# Exploring a minibinder for EndoU nuclease

The target was an EndoU nuclease from Fibrobacteraceae.

Target sequence: MGLKAATQPGVAYKPPELPKEHQHLLHELPQKYIQTELLPEEGNVPQKRPELSRTEEPSNPPKRYLKGDLESLEQTERFEANLIKHIFNGEVKSASAGKGKRRLEATGYHTEVIQNAEGQIIPGTKSAPDGKGVYEGKVTVKGVRKRTMGGMSTFFPAHWSPQHIVNAINQAYENKRAVDPTGNIFVGNSSEGVQIRMRINPNGKMASVYPVKEKI

Starting minibinder: MLTDEQKDELEDFLNKLAYIYNQSDDEDDEKLYKFFMRTAKEVLEIIGDDKTEDEIFERFLGDF

The two are predicted to dock like this:
């Protein structure tokens, strides 16, 4: 039984059916869009970011590397051409924003260890790391907001070098299992037990990856 | 007709659902995928931004 909204006058939106474990989220979320003001954008409430950035932010990882250091990465033959930039710097792309409109959107950015990276975690949004060191935060790339993944990226453990990250991704690739019915999304584990989700194209190369943060 | 802000909010809702799906580790991944695809098609129809299943995958599920 699907949703039917486009043909009903006076009904702007009807939430779709969810599995039981998600039903409350969808039901509540549509009412918020219609009846309540959204929470302020991250840029509209600066009161906590400057203070939190100084005192309550998790410790920043050492930024010991430059983009040029990425040229020496080994074991990248299973990586699509842009994957290194995608992970270590993030990307900005033009994306559809509705009929006839286009908007720049950020994507990627999964490690903070590159000093001259154009990606940035929005102050005040960085989580504490989980038991394996994976953390998350809302990101920009070149000042452009990420919208996919709810605006979030997950981050490889803070002290992993670029080559360690590549090695972990390859380890996950070697023990991967498919997790979507189209055969495009896979998960596997690094030797440290960090779960890594991968989009793999039909040519066998990875186009996008991220570490999975443990649920509480 | 929906405002641009309302369309953005509905698309951000789809992005949040995609995040939940992409963070899922349960045995119901196929069920969640089918749910997401049906939901996305219906929401995008409401917005007036019809997309094929492949376009929905590329927009919401295939780029992290």
């Amino acid at each position: 039984m699907g949703l039917k909204a486009a043909t009903q006058p006076g009904v702007a939106y009807k939430p779709p059916e969810l599995p039981k474990e998600h039903q409350h989220l969808l039901h509540e979320l549509p009412q918020k869009y219609i009846q309540t003001e959204l929470l302020p954008e991250e840029g509209n409430v600066p009161q906590k970011r400057p203070e939190l950035s100084r005192t309550e932010e998790p410790s920043n990882p050492p930024k010991r590397y430059l983009k040029g250091d990425l040229e020496s990465l080994e074991q990248t033959e299973r990586f699509e051409a842009n994957l290194i930039k995608h992970i270590f710097n993030g990307e900005v792309k033009s994306a559809s924003a509705g009929k006839g409109k286009r908007r720049l959107e950020a994507t990627g950015y999964h490690t903070e260890v590159i000093q001259n990276a154009e990606g940035q975690i929005i102050p005040g949004t960085k989580s504490a790391p989980d038991g394996k060191g994976v953390y998350e935060g809302k990101v920009t790339v070149k000042g452009v907001r990420k919208r996919t993944m709810g605006g979030m990226s997950t981050f490889f453990p803070a002290h992993w070098s670029p080559q360690h990250i590549v090695n972990a991704i390859n380890q996950a690739y070697e023990n991967k299992r498919a997790v979507d019915p189209t055969g495009n999304i896979f998960v596997g584990n690094s030797s440290e037990g960090v779960q890594i989700r991968m989009r793999i194209n039909p040519n066998g190369k990875m186009a996008s990856v991220y570490p999975v943060k443990e649920k509480i | 007709m929906l405002t641009d802000e309302q369309k953005d909010e509905l698309e951000d809702f789809l992005n949040k659902l995609a995040y939940i799906y992409n963070q899922s580790d349960d045995e119901d991944d196929e069920k969640l995928y089918k749910f997401f695809m049906r939901t996305a098609k219906e929401v995008l129809e409401i917005i007036g931004d019809d997309k094929t299943e492949d376009e929905i995958f590329e927009r919401f599920l295939g780029d992290f």

All structures and outcomes described here were computed rather than measured.

## Candidate 1: D4E + F64W

The starting design served as the reference. Its Asp4 formed a salt bridge with target Lys101, while its C-terminal Phe64 nestled among target Ile185, Met198, Arg199 and Ser208 through Tyr210.

The pair was predicted to be very harmful, and the binder could no longer be placed reliably. Tryptophan may have been too bulky for that site, though neither swap was tested alone.

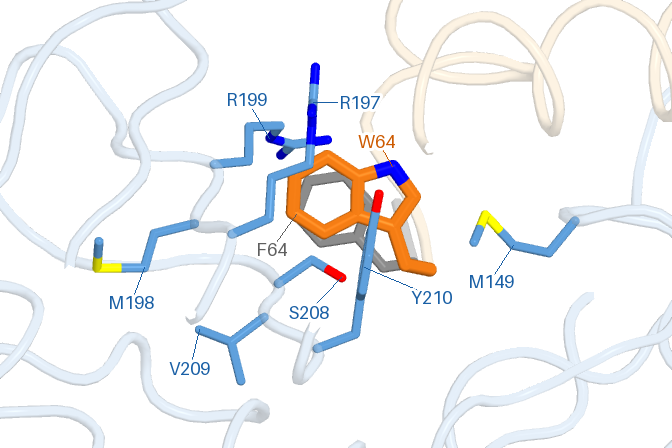
F64W near target Met198, Arg199 and Tyr210, with the old side chain gray, the new one orange and target residues blue. Dashes in these pictures mark polar contacts in a single prediction; a bond that most other predictions lack is treated as absent in the text.

## Candidate 2: E42A

Glu42, in the binder's second helix, had no consistent contact with the target. Shortening it to alanine was predicted to be severely harmful, leaving the binding arrangement uncertain. The contacts did not explain why.

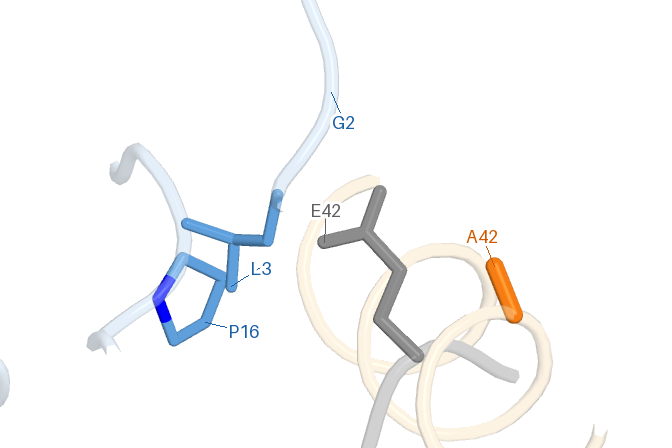
E42A, overlaid on the earlier pose, near target Gly2, Leu3 and Pro16.

## Candidate 3: E42M

The same glutamate became methionine, which is long but uncharged. This too was predicted to be very harmful, with no dependable placement. Failure at both lengths suggested that the acidic group mattered, for reasons that remained unclear.

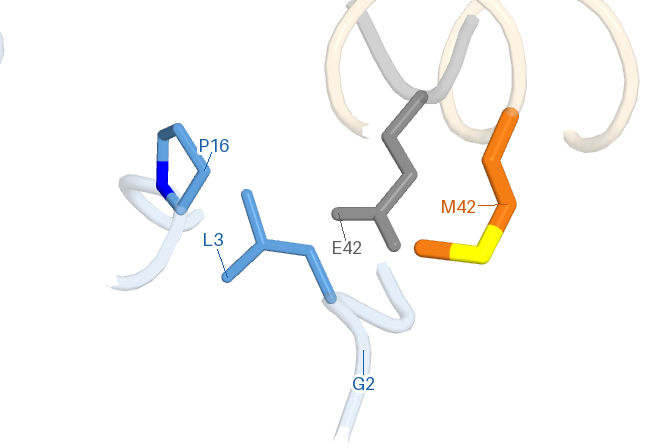
E42M, overlaid on the earlier pose, near target Gly2, Leu3 and Pro16.

## Candidate 4: D28S + F35W

Neither Asp28 nor Phe35, both in the binder's second helix, touched the target consistently. Swapping them was predicted to be highly harmful. No convincing complex emerged, and the contacts offered no explanation.

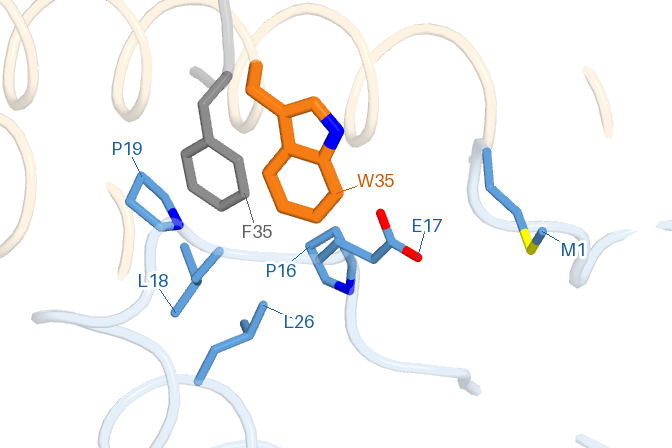
F35W, overlaid on the earlier pose, near target Pro16, Leu18 and Leu26.

## Candidate 5: F57K

Phe57, in the binder's third helix, rested against target Asn184, Ile185 and Arg199. Lysine was predicted to be harmful, and the binder's position became uncertain. The swap probably sacrificed nonpolar contact while bringing a positive charge near Arg199.

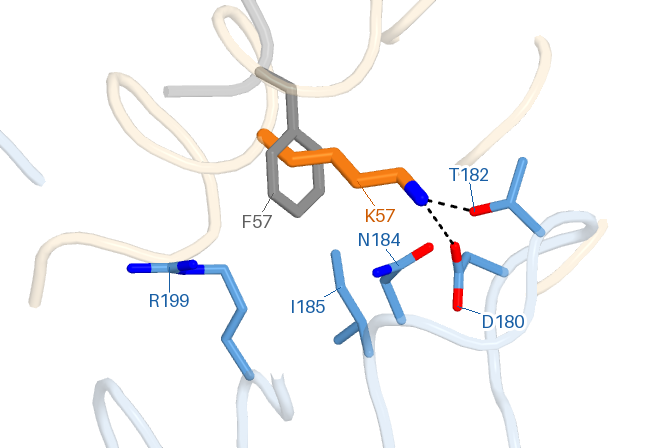
F57K near target Asn184, Ile185 and Arg199.

## Candidate 6: N22H

Asn22, near the end of the binder's first helix, touched target Met149 and Arg197. Its side chain hydrogen-bonded to Arg197, and its backbone to Arg197 and Tyr210.

Histidine was predicted to be very helpful, and this candidate became the reference. His22 kept the backbone bonds and the Met149 contact, but its ring now lay against Tyr210 and hydrogen-bonded to it. Binder Ser24 gained a bond to Arg197, while binder Tyr19 and Gln23 reached target Thr154 and Val212, respectively. A flat, polar ring likely suited this spot by supplying both packing and hydrogen bonding.

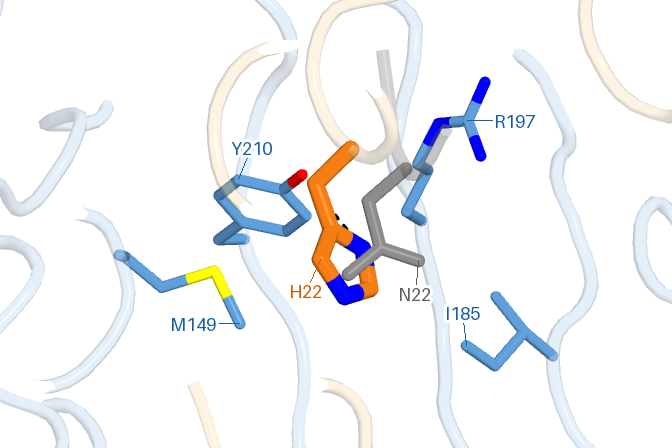
N22H among target Met149, Ile185, Arg197 and Tyr210.

## Candidate 7: L61R

With His22 carried forward, the next swap involved binder Leu61, which only grazed target Met149 and Ile185. Arginine was predicted to be strongly harmful and gave no reliable complex. Leucine may have supported the binder's own fold, a role poorly suited to a charged residue.

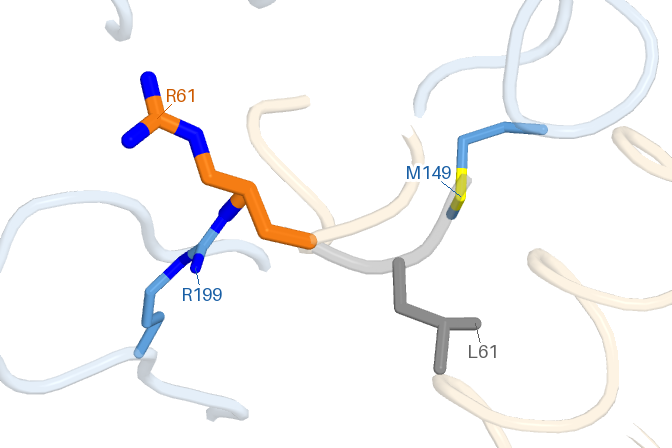
L61R near target Met149 and Arg199.

## Candidate 8: R59I

Binder Arg59 hydrogen-bonded to the backbone of target Ser96, although it sat near the like charge of target Arg103. The prediction for isoleucine was harmful. Ile59 merely brushed target Thr148, and binder Ser24 and Asp26 lost hydrogen bonds. Those losses apparently outweighed any relief from repulsion and a salt bridge gained between binder Asp8 and Arg103.

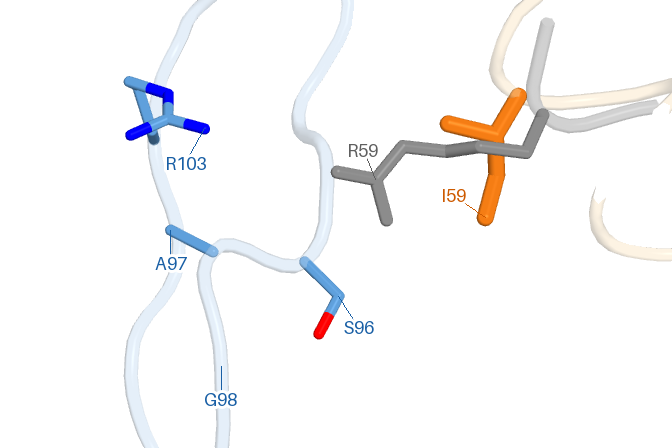
R59I near target Ser96 and Arg103.

## Candidate 9: L32G

Leu32, in the binder's second helix, leaned on target Pro30 and Tyr33. Removing its side chain was predicted to be harmless, and the reference stayed unchanged. Gly32 hardly reached Tyr33, and some nearby polar contacts disappeared. New contacts from binder Phe13 and Phe35 to target Leu29 and Pro30 may have compensated.

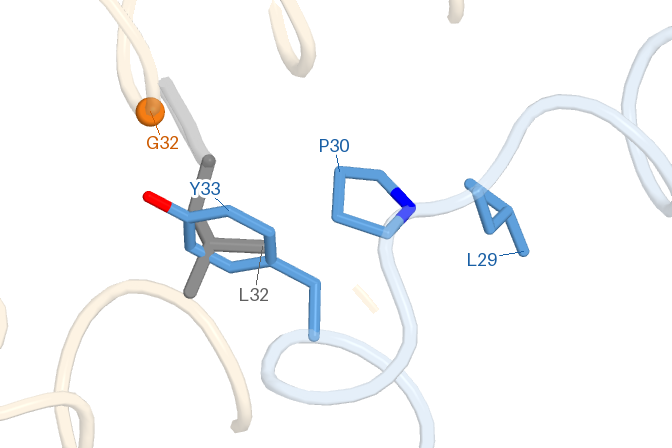
L32G near target Leu29, Pro30 and Tyr33.

## Candidate 10: L32Y + F64H

Besides replacing Leu32, this candidate changed binder Phe64, whose ring sat against target Met149, Arg199 and Tyr210 while its backbone bonded to His86, His110 and Ser208.

Together the swaps were predicted to be very harmful, with no trustworthy placement. As with tryptophan earlier, a poor fit at position 64 was plausible, but Tyr32 could also have been responsible.

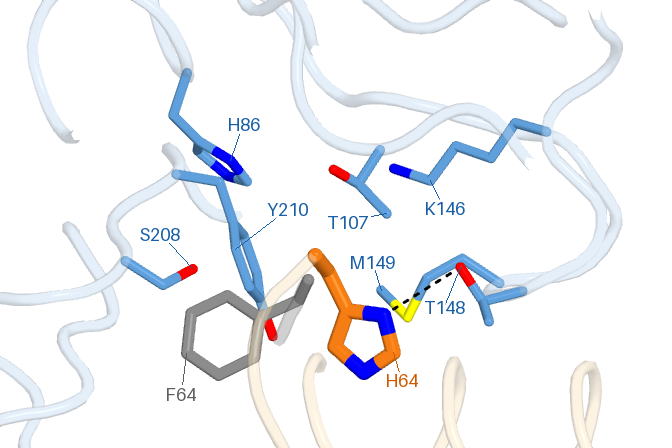
F64H near target His86, Met149, Ser208 and Tyr210.

## Candidate 11: S24T + E42R

Ser24, in the loop after the binder's first helix, touched target Tyr33 and bonded to Arg197 through both side chain and backbone. In this reference, binder Glu42 hydrogen-bonded to target His22 and touched Leu25.

The combination was predicted to be harmful. Thr24's hydroxyl bonded to Tyr33 instead of Arg197, and Arg42 kept only the Leu25 contact. Either lost bond could have mattered.

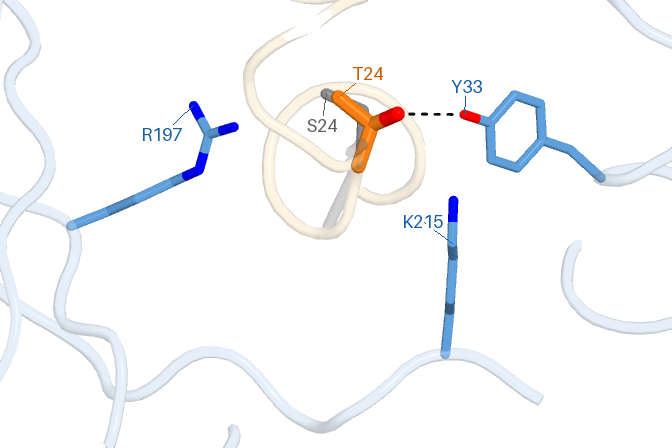
S24T near target Tyr33, Arg197 and Lys215.

## Candidate 12: Q23F + S24Q

Binder Gln23 touched target Val212 and hydrogen-bonded with Lys213 and Lys215, while Ser24 held Arg197. Replacing both was predicted to be harmful.

Phe23 settled against target Met149, Met152, Thr154 and Tyr210, giving up glutamine's contacts. Gln24 lacked serine's side-chain bond to Arg197, and binder His22 lost its backbone bond there. The added nonpolar contact seemingly could not make up for the disrupted polar network.

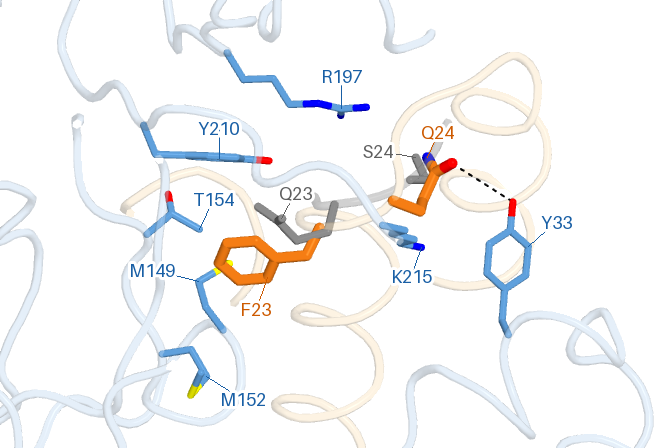
Q23F and S24Q near target Tyr33, Met152, Arg197 and Tyr210.

## Candidate 13: Y21L + E58N

Binder Tyr21 hydrogen-bonded to the backbone of target Val179, and binder Glu58 formed a salt bridge with target Arg199. These swaps were predicted to be severely harmful.

Leu21 made no steady target contact, and Asn58 offered Arg199 only a neutral hydrogen bond. Binder His22 also lost its backbone bond to Tyr210. Losing the aromatic ring, the charge pair or both may have loosened the interface.

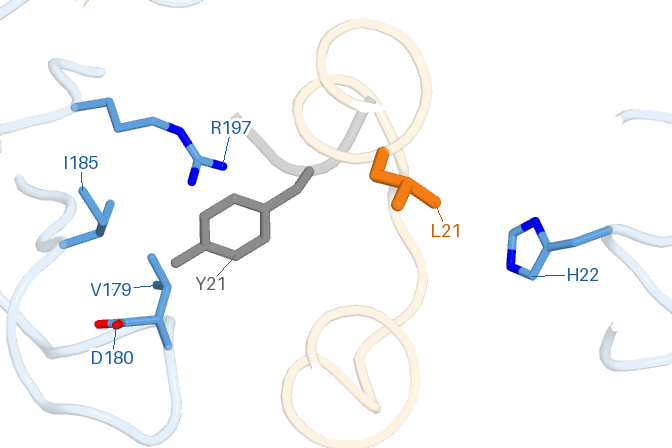
Y21L near target Val179, Ile185 and Arg197.

## Candidate 14: Y21F + D63N

This time binder Tyr21 kept its ring but lost the hydroxyl that bonded to target Val179. Asp63, in the binder's tail, had paired with target Lys93 and hydrogen-bonded to Thr107.

The pair was predicted to be helpful and became the reference, now carrying Phe21, His22 and Asn63. The backbone of Phe21 bonded to target Arg197, and that of Asn63 to target Thr148, replacing the old contacts. Binder Asp29 gained a salt bridge with target Arg177. The binder may have seated better around these arginines, though neither swap could be credited alone.

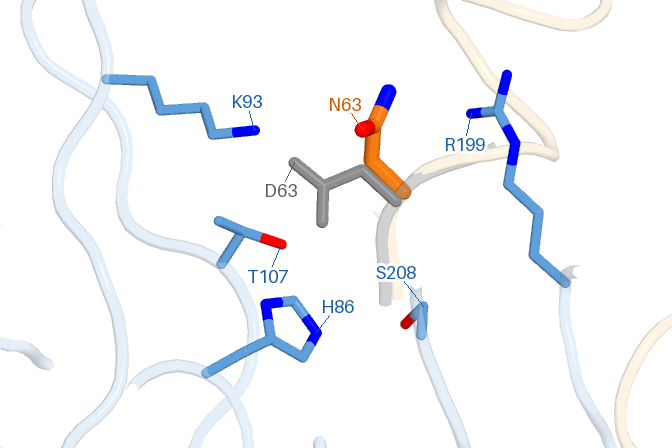
D63N near target His86, Lys93 and Thr107.

## Candidate 15: K16E + R38N

Binder Lys16 lay against target Tyr13, and binder Arg38 paired with target Glu28. Removing both positive charges was predicted to be very harmful.

The binder shifted, leaving Glu16 and Asn38 only skimming target Gly150 and Pro16. Binder Phe13, Ala18 and Tyr19 lost contacts too, suggesting that one or both long side chains had helped orient the helices.

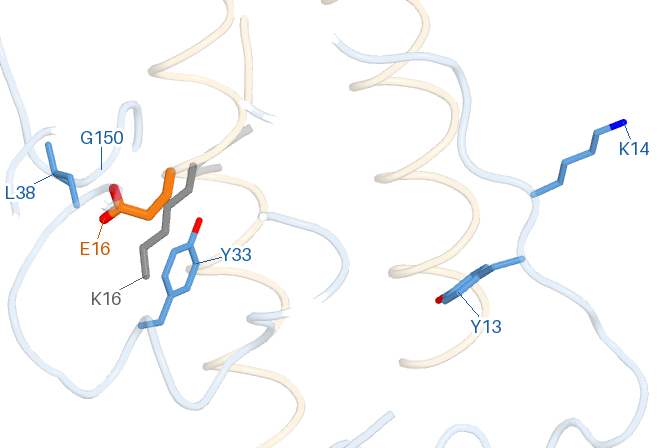
K16E near target Tyr13, Lys14 and Gly150.

## Candidate 16: E9R + L61S

Binder Glu9 made only glancing contact with target Pro16, as did Leu61 with Met149 and Ile185. The swaps were predicted to be highly harmful, and no reliable arrangement was found. As in candidate 7, a polar residue at 61 may have undermined the fold, although Arg9's contribution was unknown.

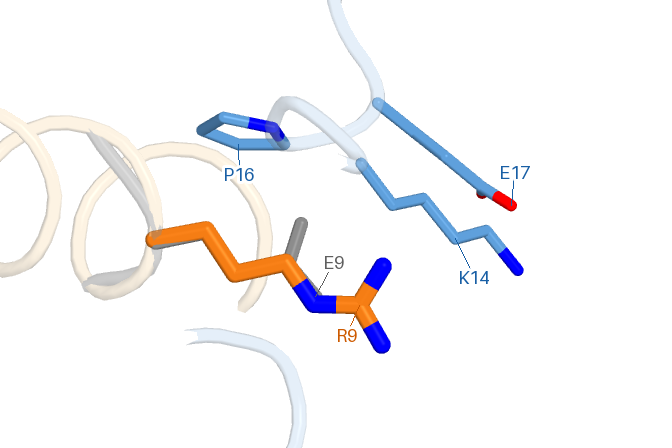
E9R near target Lys14, Pro16 and Glu17.

## Candidate 17: Y19K + D28E

Binder Tyr19 lay against target Glu37, Met149, Met152 and Thr154 and hydrogen-bonded to Glu136. Binder Asp28 engaged target Lys32 and Tyr33.

Changing both was predicted to be harmful. Glu28 preserved aspartate's contacts, while Lys19 formed salt bridges with Glu37 and Glu136 but lost Thr154. Despite that charge pairing, tyrosine's broad ring probably filled the methionine-lined site better.

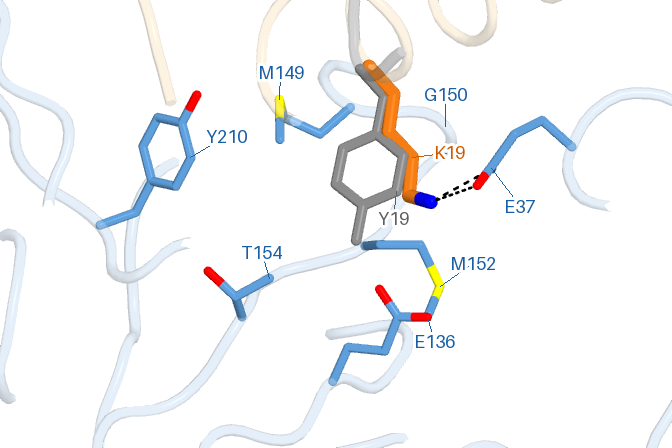
Y19K among target Glu37, Glu136, Met149, Met152 and Thr154.

## Candidate 18: D12H + N15H

In the binder's first helix, Asp12 lightly touched target Arg147. Asn15 sat against Arg147 and Thr148, bonding to the backbones of Arg147 and Gly150.

The two histidines were predicted to be very harmful. His12 reached Gly150, but His15 lost the bond to Arg147, and binder Gln23 and Ser24 shed contacts farther along. Bulkier rings against this target loop may have nudged the helix out of place.

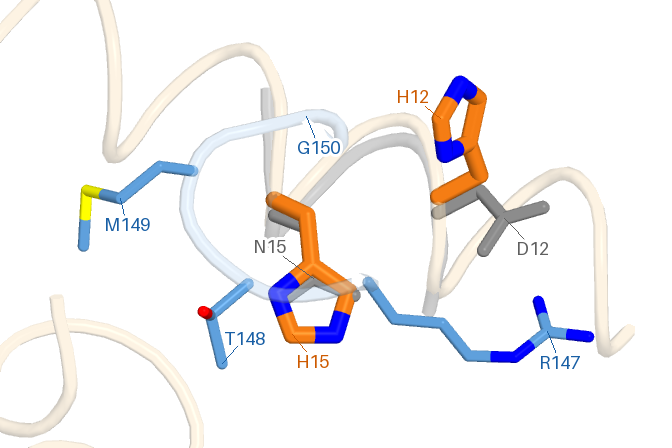
D12H and N15H beside target Arg147, Thr148, Met149 and Gly150.

## What the predictions favored

The best design was candidate 14, carrying Y21F + N22H + D63N. It was predicted to be far better than the start, with a confidently modelled interface.

Final sequence: MLTDEQKDELEDFLNKLAYIFHQSDDEDDEKLYKFFMRTAKEVLEIIGDDKTEDEIFERFLGNF

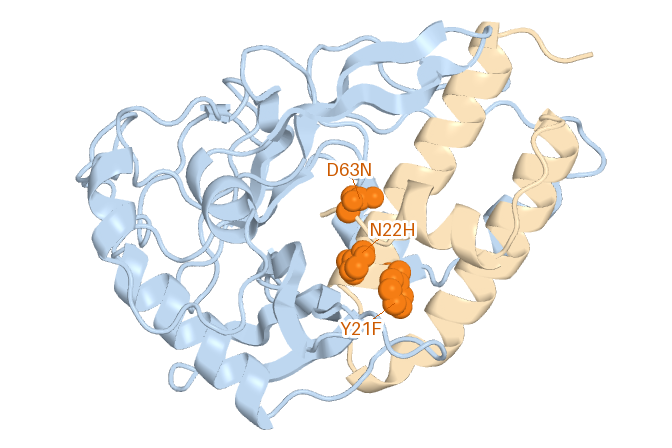
The final complex, with the target pale blue, the binder pale orange and side chains that differ from the start as orange spheres.

The clearest preference was for histidine at binder position 22, finally seated against target Met149, Ile185 and Tyr210. The predictions also favored aromatic rings at binder 19, beside target Met149 and Met152, and at 57 and 64, flanking target Arg199. Phe21 with Asn63 was favored as a pair.

Polar binder residues completed the modelled interface: Asn15 at the target's Arg147 loop, Gln23 at Lys213 and Lys215, and a small Ser24 at Arg197. Acidic side chains at binder 25, 26, 28, 29 and 58 met target Lys32, Arg177, Arg197 and Arg199, while binder Arg38 and Arg59 met target Glu28 and Glu105.

The predictions argued against replacing binder Glu42 or Arg59 and against charged residues at 57 or 61. Paired swaps also cautioned, less conclusively, against enlarging Asn15 or Ser24, putting lysine at 19, or changing Phe64. Sparse target contact did not make a position safe to change: the only single swap predicted to be harmless was L32G.